# A nanobody against a bacterial Crp/Fnr family transcriptional regulator

Target sequence: MTFSHTAPESETDETTRKLLFKLPLFNSFDVEELNTLARHMSYIQIDSGECIFKEGDRGNFMGFVVNGVLEVMKKSENGQNITIARITKGFSIGEMSLLDKSPRSATVVAIRPSLMVTLTNKGLDLLTQKHPALGVKLLHKIIRLMGFNMRRTSSRLADLTRDCNQ

Starting nanobody, numbered sequentially rather than by an antibody scheme: QVKLEESGGGLVQAGGSLRLSCAASGRTSSINEVGWFRQTPGKERELVAAIRTVFGATHYADSVKGRFTISRDNAKSTVYLQMNSLKPEDTAVYYCAALSVIRDETYWGPGTQVTVSS

Folding the sequences together gives this model.
């Protein structure tokens, strides 16, 4: 989301379009679709060490990582922070809170200077209202990312369970 | 927290120029956009100009295009609004605002008065 709420056809988003073009997730979108998507998104640079959000926070955005490294941590049963993933270029954070407004499921910190394209729930709502076919196409891509992350988490859980049985 | 403080307002004759400054302090690294808004009594604040912090993309309200220019300094801690060819209609309190999507926050300065006399 940007201050320019007045028009999705604003000319200010060529930079965002170029950032989206660098991401494999958006390979199946043509130039006109990318231009439209970019008008509903923003971008942010995040310094190393900066906490992006904490487990339990109410969230209103997701991010697509263009550059950098993010670390995902979750508090274990005994209160220790456990790193469960590192997120790099081409992947995303915060999808669940965007779609269902659920609390953040983990804490995310930038461990290197990082650049993200951001999509807020307000931006997604406006996109789907003004461009429903494109909105559905984007949502399918987000769902595929969620599925990929689910399979990675299940595989890691299986590995950790086997190690404990040894 | 982010703190914003405007300066550079004042009284100027129509056709004249002013430059507003917005100094930002605190945790500014999460700010993705800085803008100038203006408000006249009895009306809502309206966006005048905005600049994105990473690559400097700008946006202007139609009423100020070609007359106003938003910019950032090299240290990226100060945002300027250069206002040229001022009109009495530009008379307002001007507010600096900074947007953080990550913090779900908009930070506002206290405002600075600009008065354009005919």
């Amino acid at each position: 989301m940007t201050f320019s709420h007045t028009a999705p056809e604003s000319e200010t988003d060529e930079t965002t379009r170029k950032l989206l073009f660098k991401l494999p997730l958006f390979n199946s979108f043509d130039v006109e679709e990318l231009n439209t998507l970019a008008r509903h998104m923003s971008y942010i640079q995040i310094d190393s060490g900066e906490c992006i959000f904490k487990e339990g926070d109410r969230g209103n955005f997701m991010g697509f990582v263009v550059n950098g490294v993010l670390e995902v941590m979750k508090k274990s049963e005994n209160g220790q922070n456990i790193t469960i993933a590192r997120i790099t270029k081409g992947f995303s954070i915060g999808e669940m809170s965007l779609l269902d407004k659920s609390p953040r499921s983990a804490t995310v910190v930038a461990i290197r200077p990082s650049l993200m394209v951001t999509l807020t729930n307000k931006g997604l709502d406006l996109l789907t209202q003004k461009h429903p076919a494109l909105g559905v196409k984007l949502l399918h891509k987000i769902i595929r990312l969620m599925g990929f992350n689910m399979r990675r988490t299940s595989s890691r859980l299986a590995d950790l369970t086997r190690d404990c049985n040894q | 927290q982010v703190k914003l403080e405007e300066s550079g307002g004042g009284l100027v004759q129509a056709g004249g120029s002013l430059r507003l400054s917005c100094a930002a302090s605190g945790r500014t690294s999460s700010i993705n956009e800085v803008g100038w808004f203006r408000q006249t009594p009895g009306k809502e604040r309206e966006l005048v100009a905005a600049i994105r912090t990473v690559f400097g993309a700008t946006h202007y309200a139609d009423s100020v295009k070609g007359r106003f220019t938003i910019s950032r300094d090299n240290a990226k801690s100060t945002v300027y609004l250069q206002m040229n060819s001022l009109k009495p209609e530009d008379t307002a309190v001007y507010y600096c605002a900074a947007l953080s999507v990550i913090r779900d926050e908009t930070y506002w300065g206290p405002g600075t008065q600009v008065t354009v006399s005919s």

All structures and binding outcomes here are computational predictions, not experimental measurements.

## CDR2 and CDR3

The first candidate, T58A, ranks about the same as the starting design, which remains the baseline. Neither threonine nor alanine at this CDR2 position keeps a consistent contact with the target. Elsewhere, binder E33 loses its hydrogen bond to the backbone of target F3, and binder H59 leaves target S4, at no evident cost.

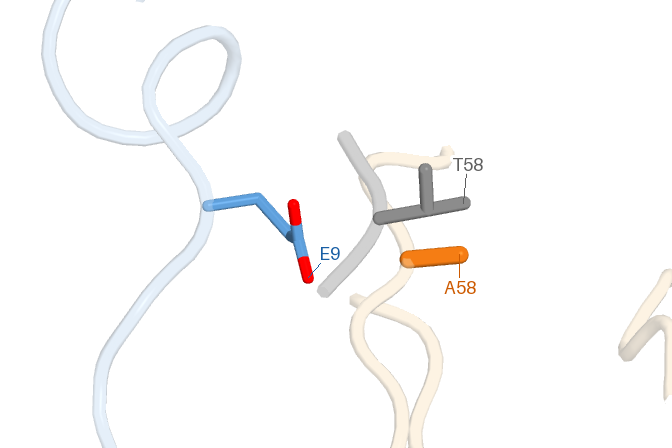
T58A near target E9, with the old side chain in gray, the new one in orange and the target in blue. Here and below, any dashes link polar atoms that lie close in one sampled model; the discussion ignores those that don't recur across predictions.

R52Q+F55W+I102V ranks worse. In the baseline, binder R52 forms a salt bridge with target D13 and lies against T2 and Y43. Binder F55 sits on target T15, L19 and L115, and binder I102 meets target F61. The candidate cannot be placed reliably, so its contacts are unknown. The lost charge, the bulkier ring or the shorter aliphatic side chain could each be responsible.

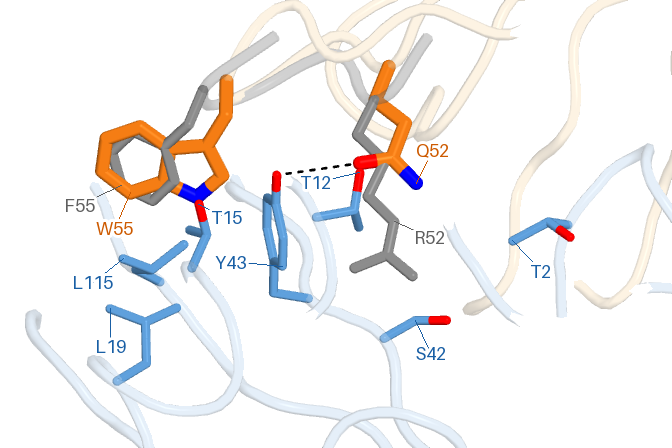
R52Q and F55W, with target T2, T15, L19, Y43 and L115.

V34R+T58P+R103K also ranks worse. Before the change, binder V34 only grazes target F3, binder R103 grazes target E50 and C51, and binder T58 has no regular partner. With no dependable model of the new complex, contacts explain little. Position 34 usually faces a nanobody's core, where arginine is hard to bury, and proline restricts the backbone, so the trouble may lie within the binder.

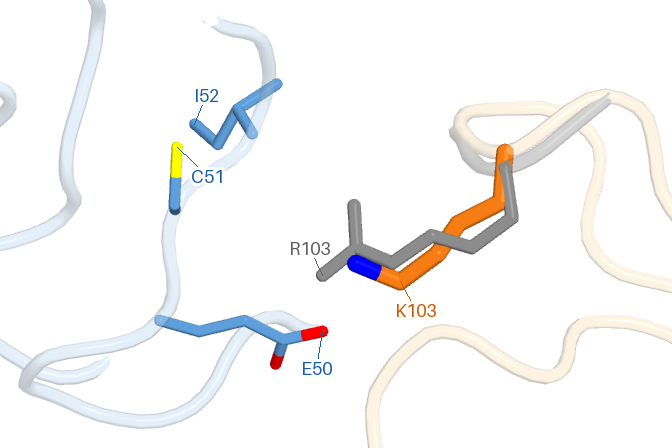
R103K, with target E50, C51 and I52.

With T58I+V101S+D104E, the design ranks worse and its placement is uncertain. Binder V101 had been brushing a patch that includes target F61, T118 and T120, while binder D104 rested against target N60. Serine offers less nonpolar surface and glutamate extends the charge outward, but neither effect can be separated from T58I.

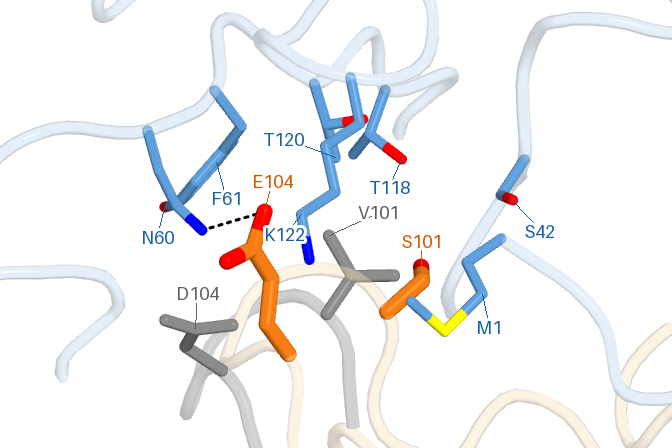
V101S and D104E, with target N60, F61, T118 and T120.

## CDR1 and the target's N-terminal segment

S29L+S30H+L99F ranks better and becomes the baseline. Binder S29 had touched target D47 and hydrogen-bonded to E50, whereas leucine simply leans on E50. Binder H30 grazes target I44, as serine did, and binder F99 takes over leucine's contacts with target T2 and F3. Binder V101 now settles against target T118. These modest shifts do not reveal which substitution helps.

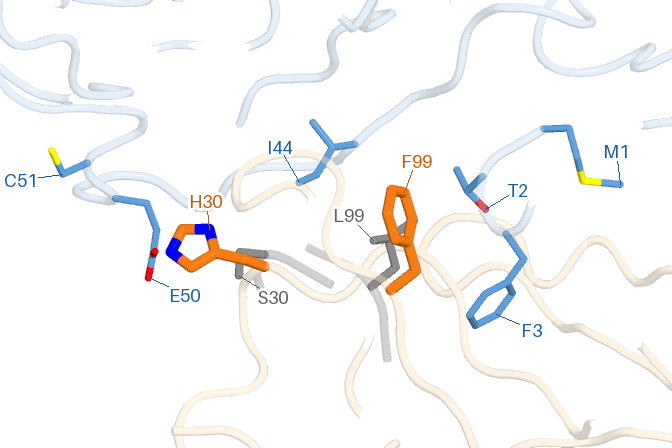
L99F and S30H, with target T2, F3, I44 and E50.

On its own, H59D ranks far worse. In the current baseline, binder H59 hydrogen-bonds to target E11. Aspartate gives no trustworthy pose, but a likely explanation is that it replaces a hydrogen-bond donor with a negative charge beside another carboxylate.

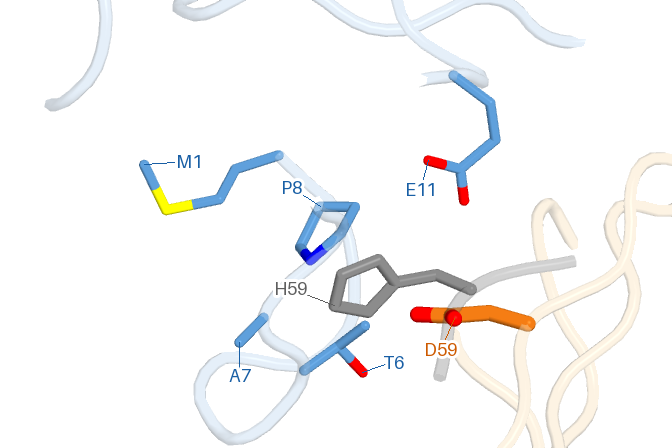
H59D, with target A7, P8 and E11.

The candidate R52L+H59S+A98I ranks far worse too, and its binding geometry is unresolved. Binder R52 had paired with target D13, hydrogen-bonded to T16 and touched Y43, and leucine can make neither polar interaction. Serine at binder position 59 may be too short to reach target E11, while isoleucine adds bulk where binder A98 just skimmed target F3. Any of these could contribute.

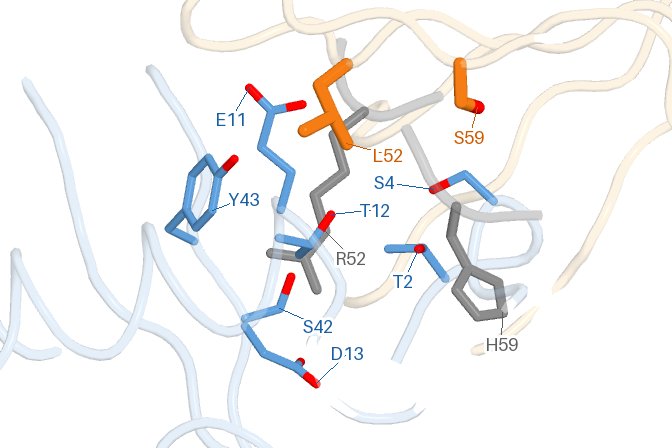
R52L and H59S, with target E11, D13 and Y43.

Reverting one residue, H30S, ranks worse and leaves the pose in doubt. Histidine is therefore favored here on this baseline, and plausibly supplied part of the earlier gain. Its faint contact with target I44 does not explain why.

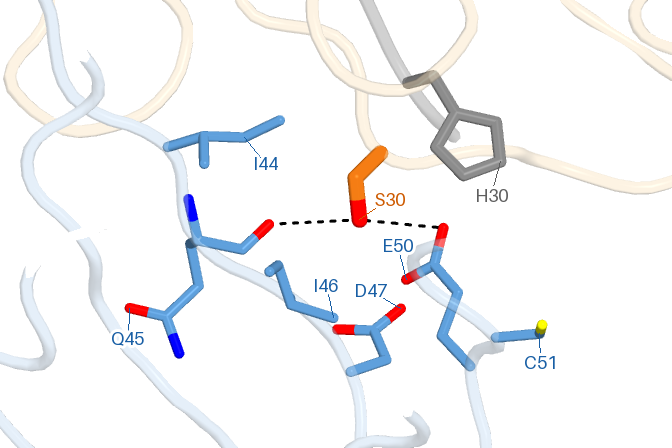
H30S, with target I44, D47 and E50.

E33V ranks far worse. Binder E33 lies along target T2 and F3 and accepts a hydrogen bond from the F3 backbone. Valine is shorter, branched and unable to accept that bond, and no reliable complex emerges. Since the bond disappeared harmlessly with T58A, glutamate's reach and polarity probably matter beyond this one interaction.

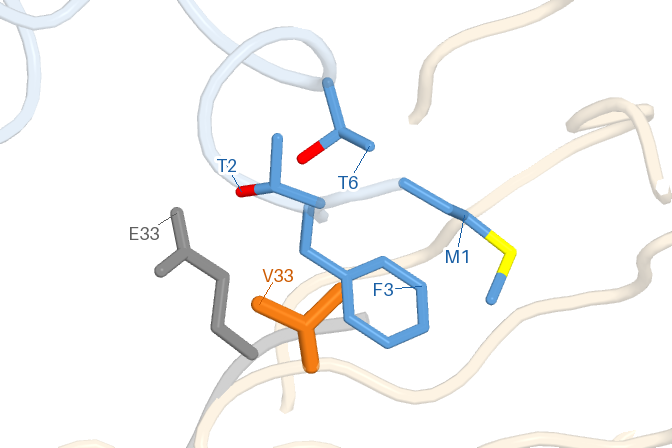
E33V, with target M1, T2, F3 and T6.

## Around target E50, Y43 and F3

L29S+F99G+D104G ranks better and is carried forward. Binder S29 regains its hydrogen bond to target E50. The glycines at binder positions 99 and 104 keep only slight contact with target F3 and N60, respectively, where the larger residues had rested firmly. Meanwhile, binder R103 gains a salt bridge to target E50 and a hydrogen bond to the backbone of C51. A more flexible CDR3 may let that arginine reach its partners, though the substitutions share the credit.

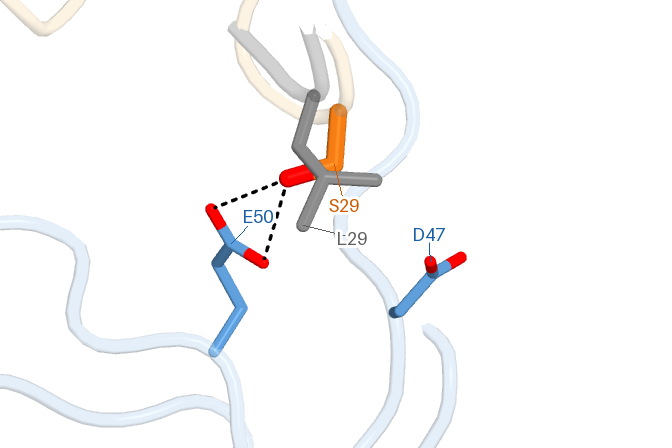
L29S, with target D47 and E50.

Next comes F55M+A97V, which ranks far worse and has no convincing pose. Binder F55 had covered target T15 and L115, and binder A97 sat against target F3. Methionine lacks the flat ring that seems to suit the first site, and valine may crowd the second.

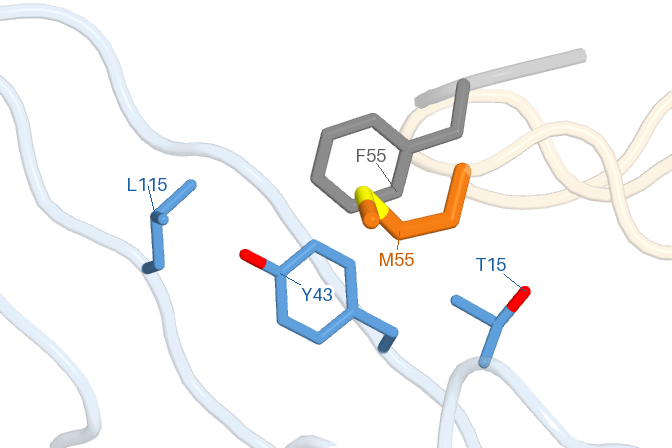
F55M, with target T15, Y43 and L115.

R52M+G99L ranks better, giving a new baseline. Binder R52 had hydrogen-bonded to target T16 and touched S42 and Y43, while methionine lies against T12 and Y43. Its flexible, unbranched chain may preserve arginine's nonpolar contact without placing a charge in the interface.

Binder L99 restores contact with target T2 and F3, and binder E33 again touches T2 and bonds to the F3 backbone. Binder N32 switches its hydrogen bond from target S42 to the backbone of Y43, and binder I102 loses contact with target I44. This comparison alone cannot divide the credit.

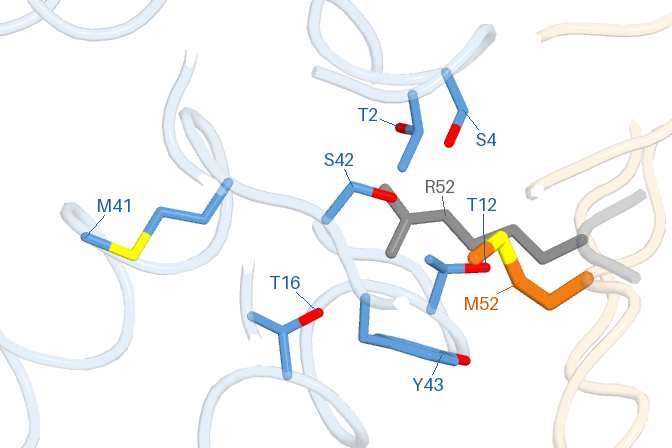
R52M, with target T12, T16, S42 and Y43.

For F55V+A97S+L99F, the result is a far worse ranking, without a dependable structure. Valine probably cannot span target T15, L19 and L115 as binder F55 does. Serine puts a hydroxyl where binder A97 meets the ring of target F3. Phenylalanine at binder position 99, beside target T2 and F3, was tolerated earlier, making it a weaker suspect.

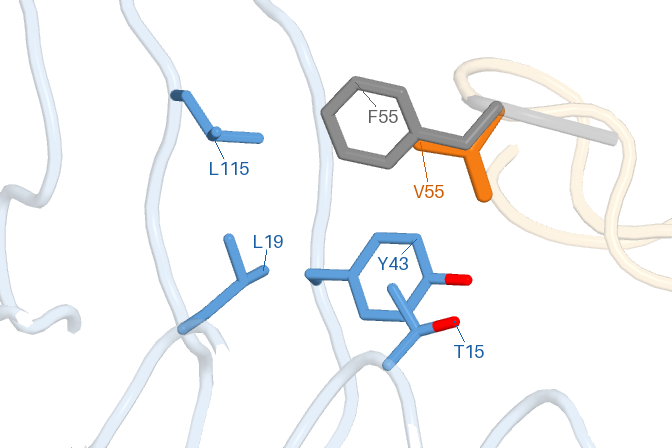
F55V laid onto the earlier design's pose, with target T15, L19, Y43 and L115.

V34L+F55V+G104I likewise ranks far worse, and the binder's position is unclear. It enlarges binder V34 and G104, which had only skimmed target F3 and N60, and again removes the ring covering target T15, L19 and L115. Every candidate replacing F55 has ranked worse, suggesting a preference for phenylalanine, although each carried other substitutions.

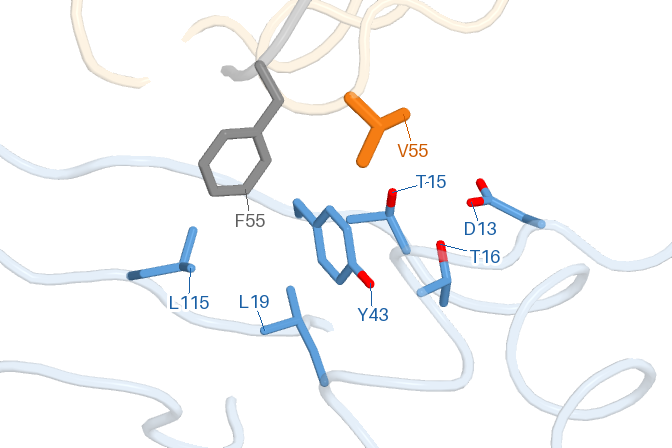
F55V, with target T15, L19, Y43 and L115.

## CDR3 and the target's strands

The single substitution L99G ranks far better and becomes the baseline. Leucine had pressed against target T2 and F3, whereas glycine hardly reaches F3. The gains appear elsewhere: binder T58 forms backbone-to-backbone hydrogen bonds with target E11 and T12, and binder N32 recovers its bond to target S42. Binder L47 loses contact with target S4, and binder V101 with target F61.

Removing the side chain may give the target's N-terminal segment room to settle along CDR2. This candidate also differs from the L29S+F99G+D104G design only by R52M, so the earlier gain points to methionine rather than to leucine.

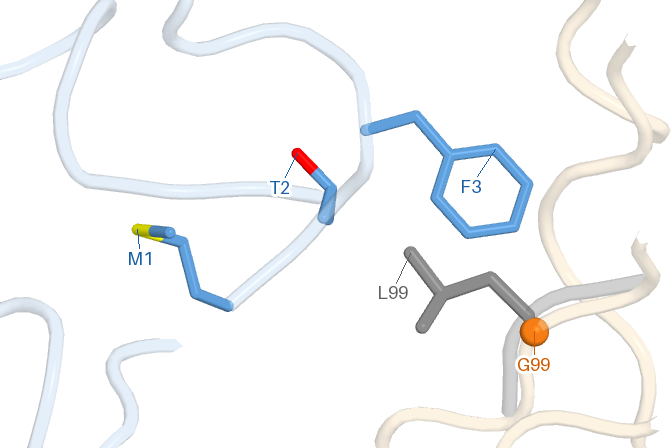
L99G, with target M1, T2 and F3.

V34M+V101L+I102L ranks far worse. Binder M34 grazes target F3, as valine did. Binder L101 keeps target I44 and T118 and adds F61, while binder L102 keeps I44 but trades F61 for I52. Binder N32 loses its hydrogen bonds to target S42 and Y43, and binder E33 loses its bond to target F3. The reshaped nonpolar side chains may displace CDR1 from its polar partners, though no individual substitution can be blamed.

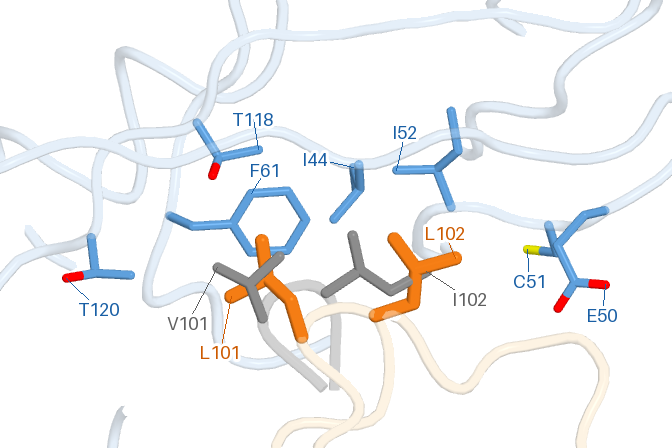
I102L and V101L, with target I44, I52, F61 and T118.

## The whole interface

The best design is the L99G candidate, which carries S30H+R52M+L99G+D104G relative to the start. It ranks far better than the starting nanobody, and its interface is predicted with confidence.

Its sequence: QVKLEESGGGLVQAGGSLRLSCAASGRTSHINEVGWFRQTPGKERELVAAIMTVFGATHYADSVKGRFTISRDNAKSTVYLQMNSLKPEDTAVYYCAAGSVIRGETYWGPGTQVTVSS

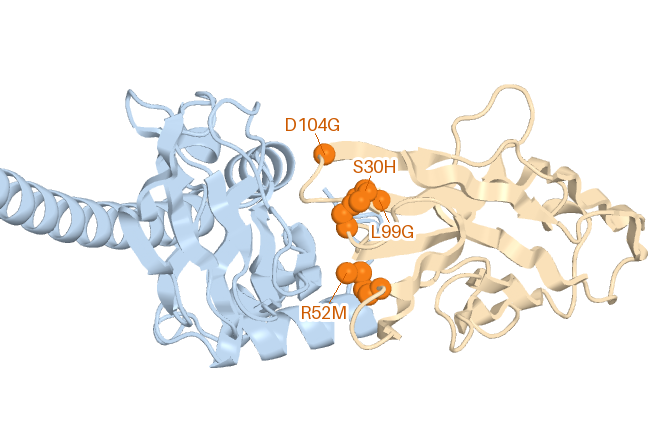
The whole final complex, with the target in pale blue, the binder in pale orange and side chains that differ from the start as orange spheres.

The predictions favor a binder that surrounds target F3 with E33, F37, L47, A50 and A97, while leaving space with glycine at position 99. In CDR2, they favor methionine at 52 against target T12 and Y43, and phenylalanine at 55 over target T15, L19 and L115. Binder T58 pairs with the backbone of target E11 and T12, and binder H59 lies beside target A7 and S10.

Along the target's strands, binder V54, V101 and I102 provide nonpolar contact around target I44. Polar side chains complete the fit: binder N32 bonds to target S42 and Y43, binder S29 to target E50, and binder R103 to the backbone of target C51 and I52. Histidine is preferred at binder position 30 for reasons the contacts leave open, and glycine at 104 is supported only in combination.

The clearest things to avoid are aspartate at binder position 59, valine at 33 and leucine at 99. Combined substitutions also argue, less directly, against replacing F55, enlarging V34 or A97, or reshaping V101 and I102.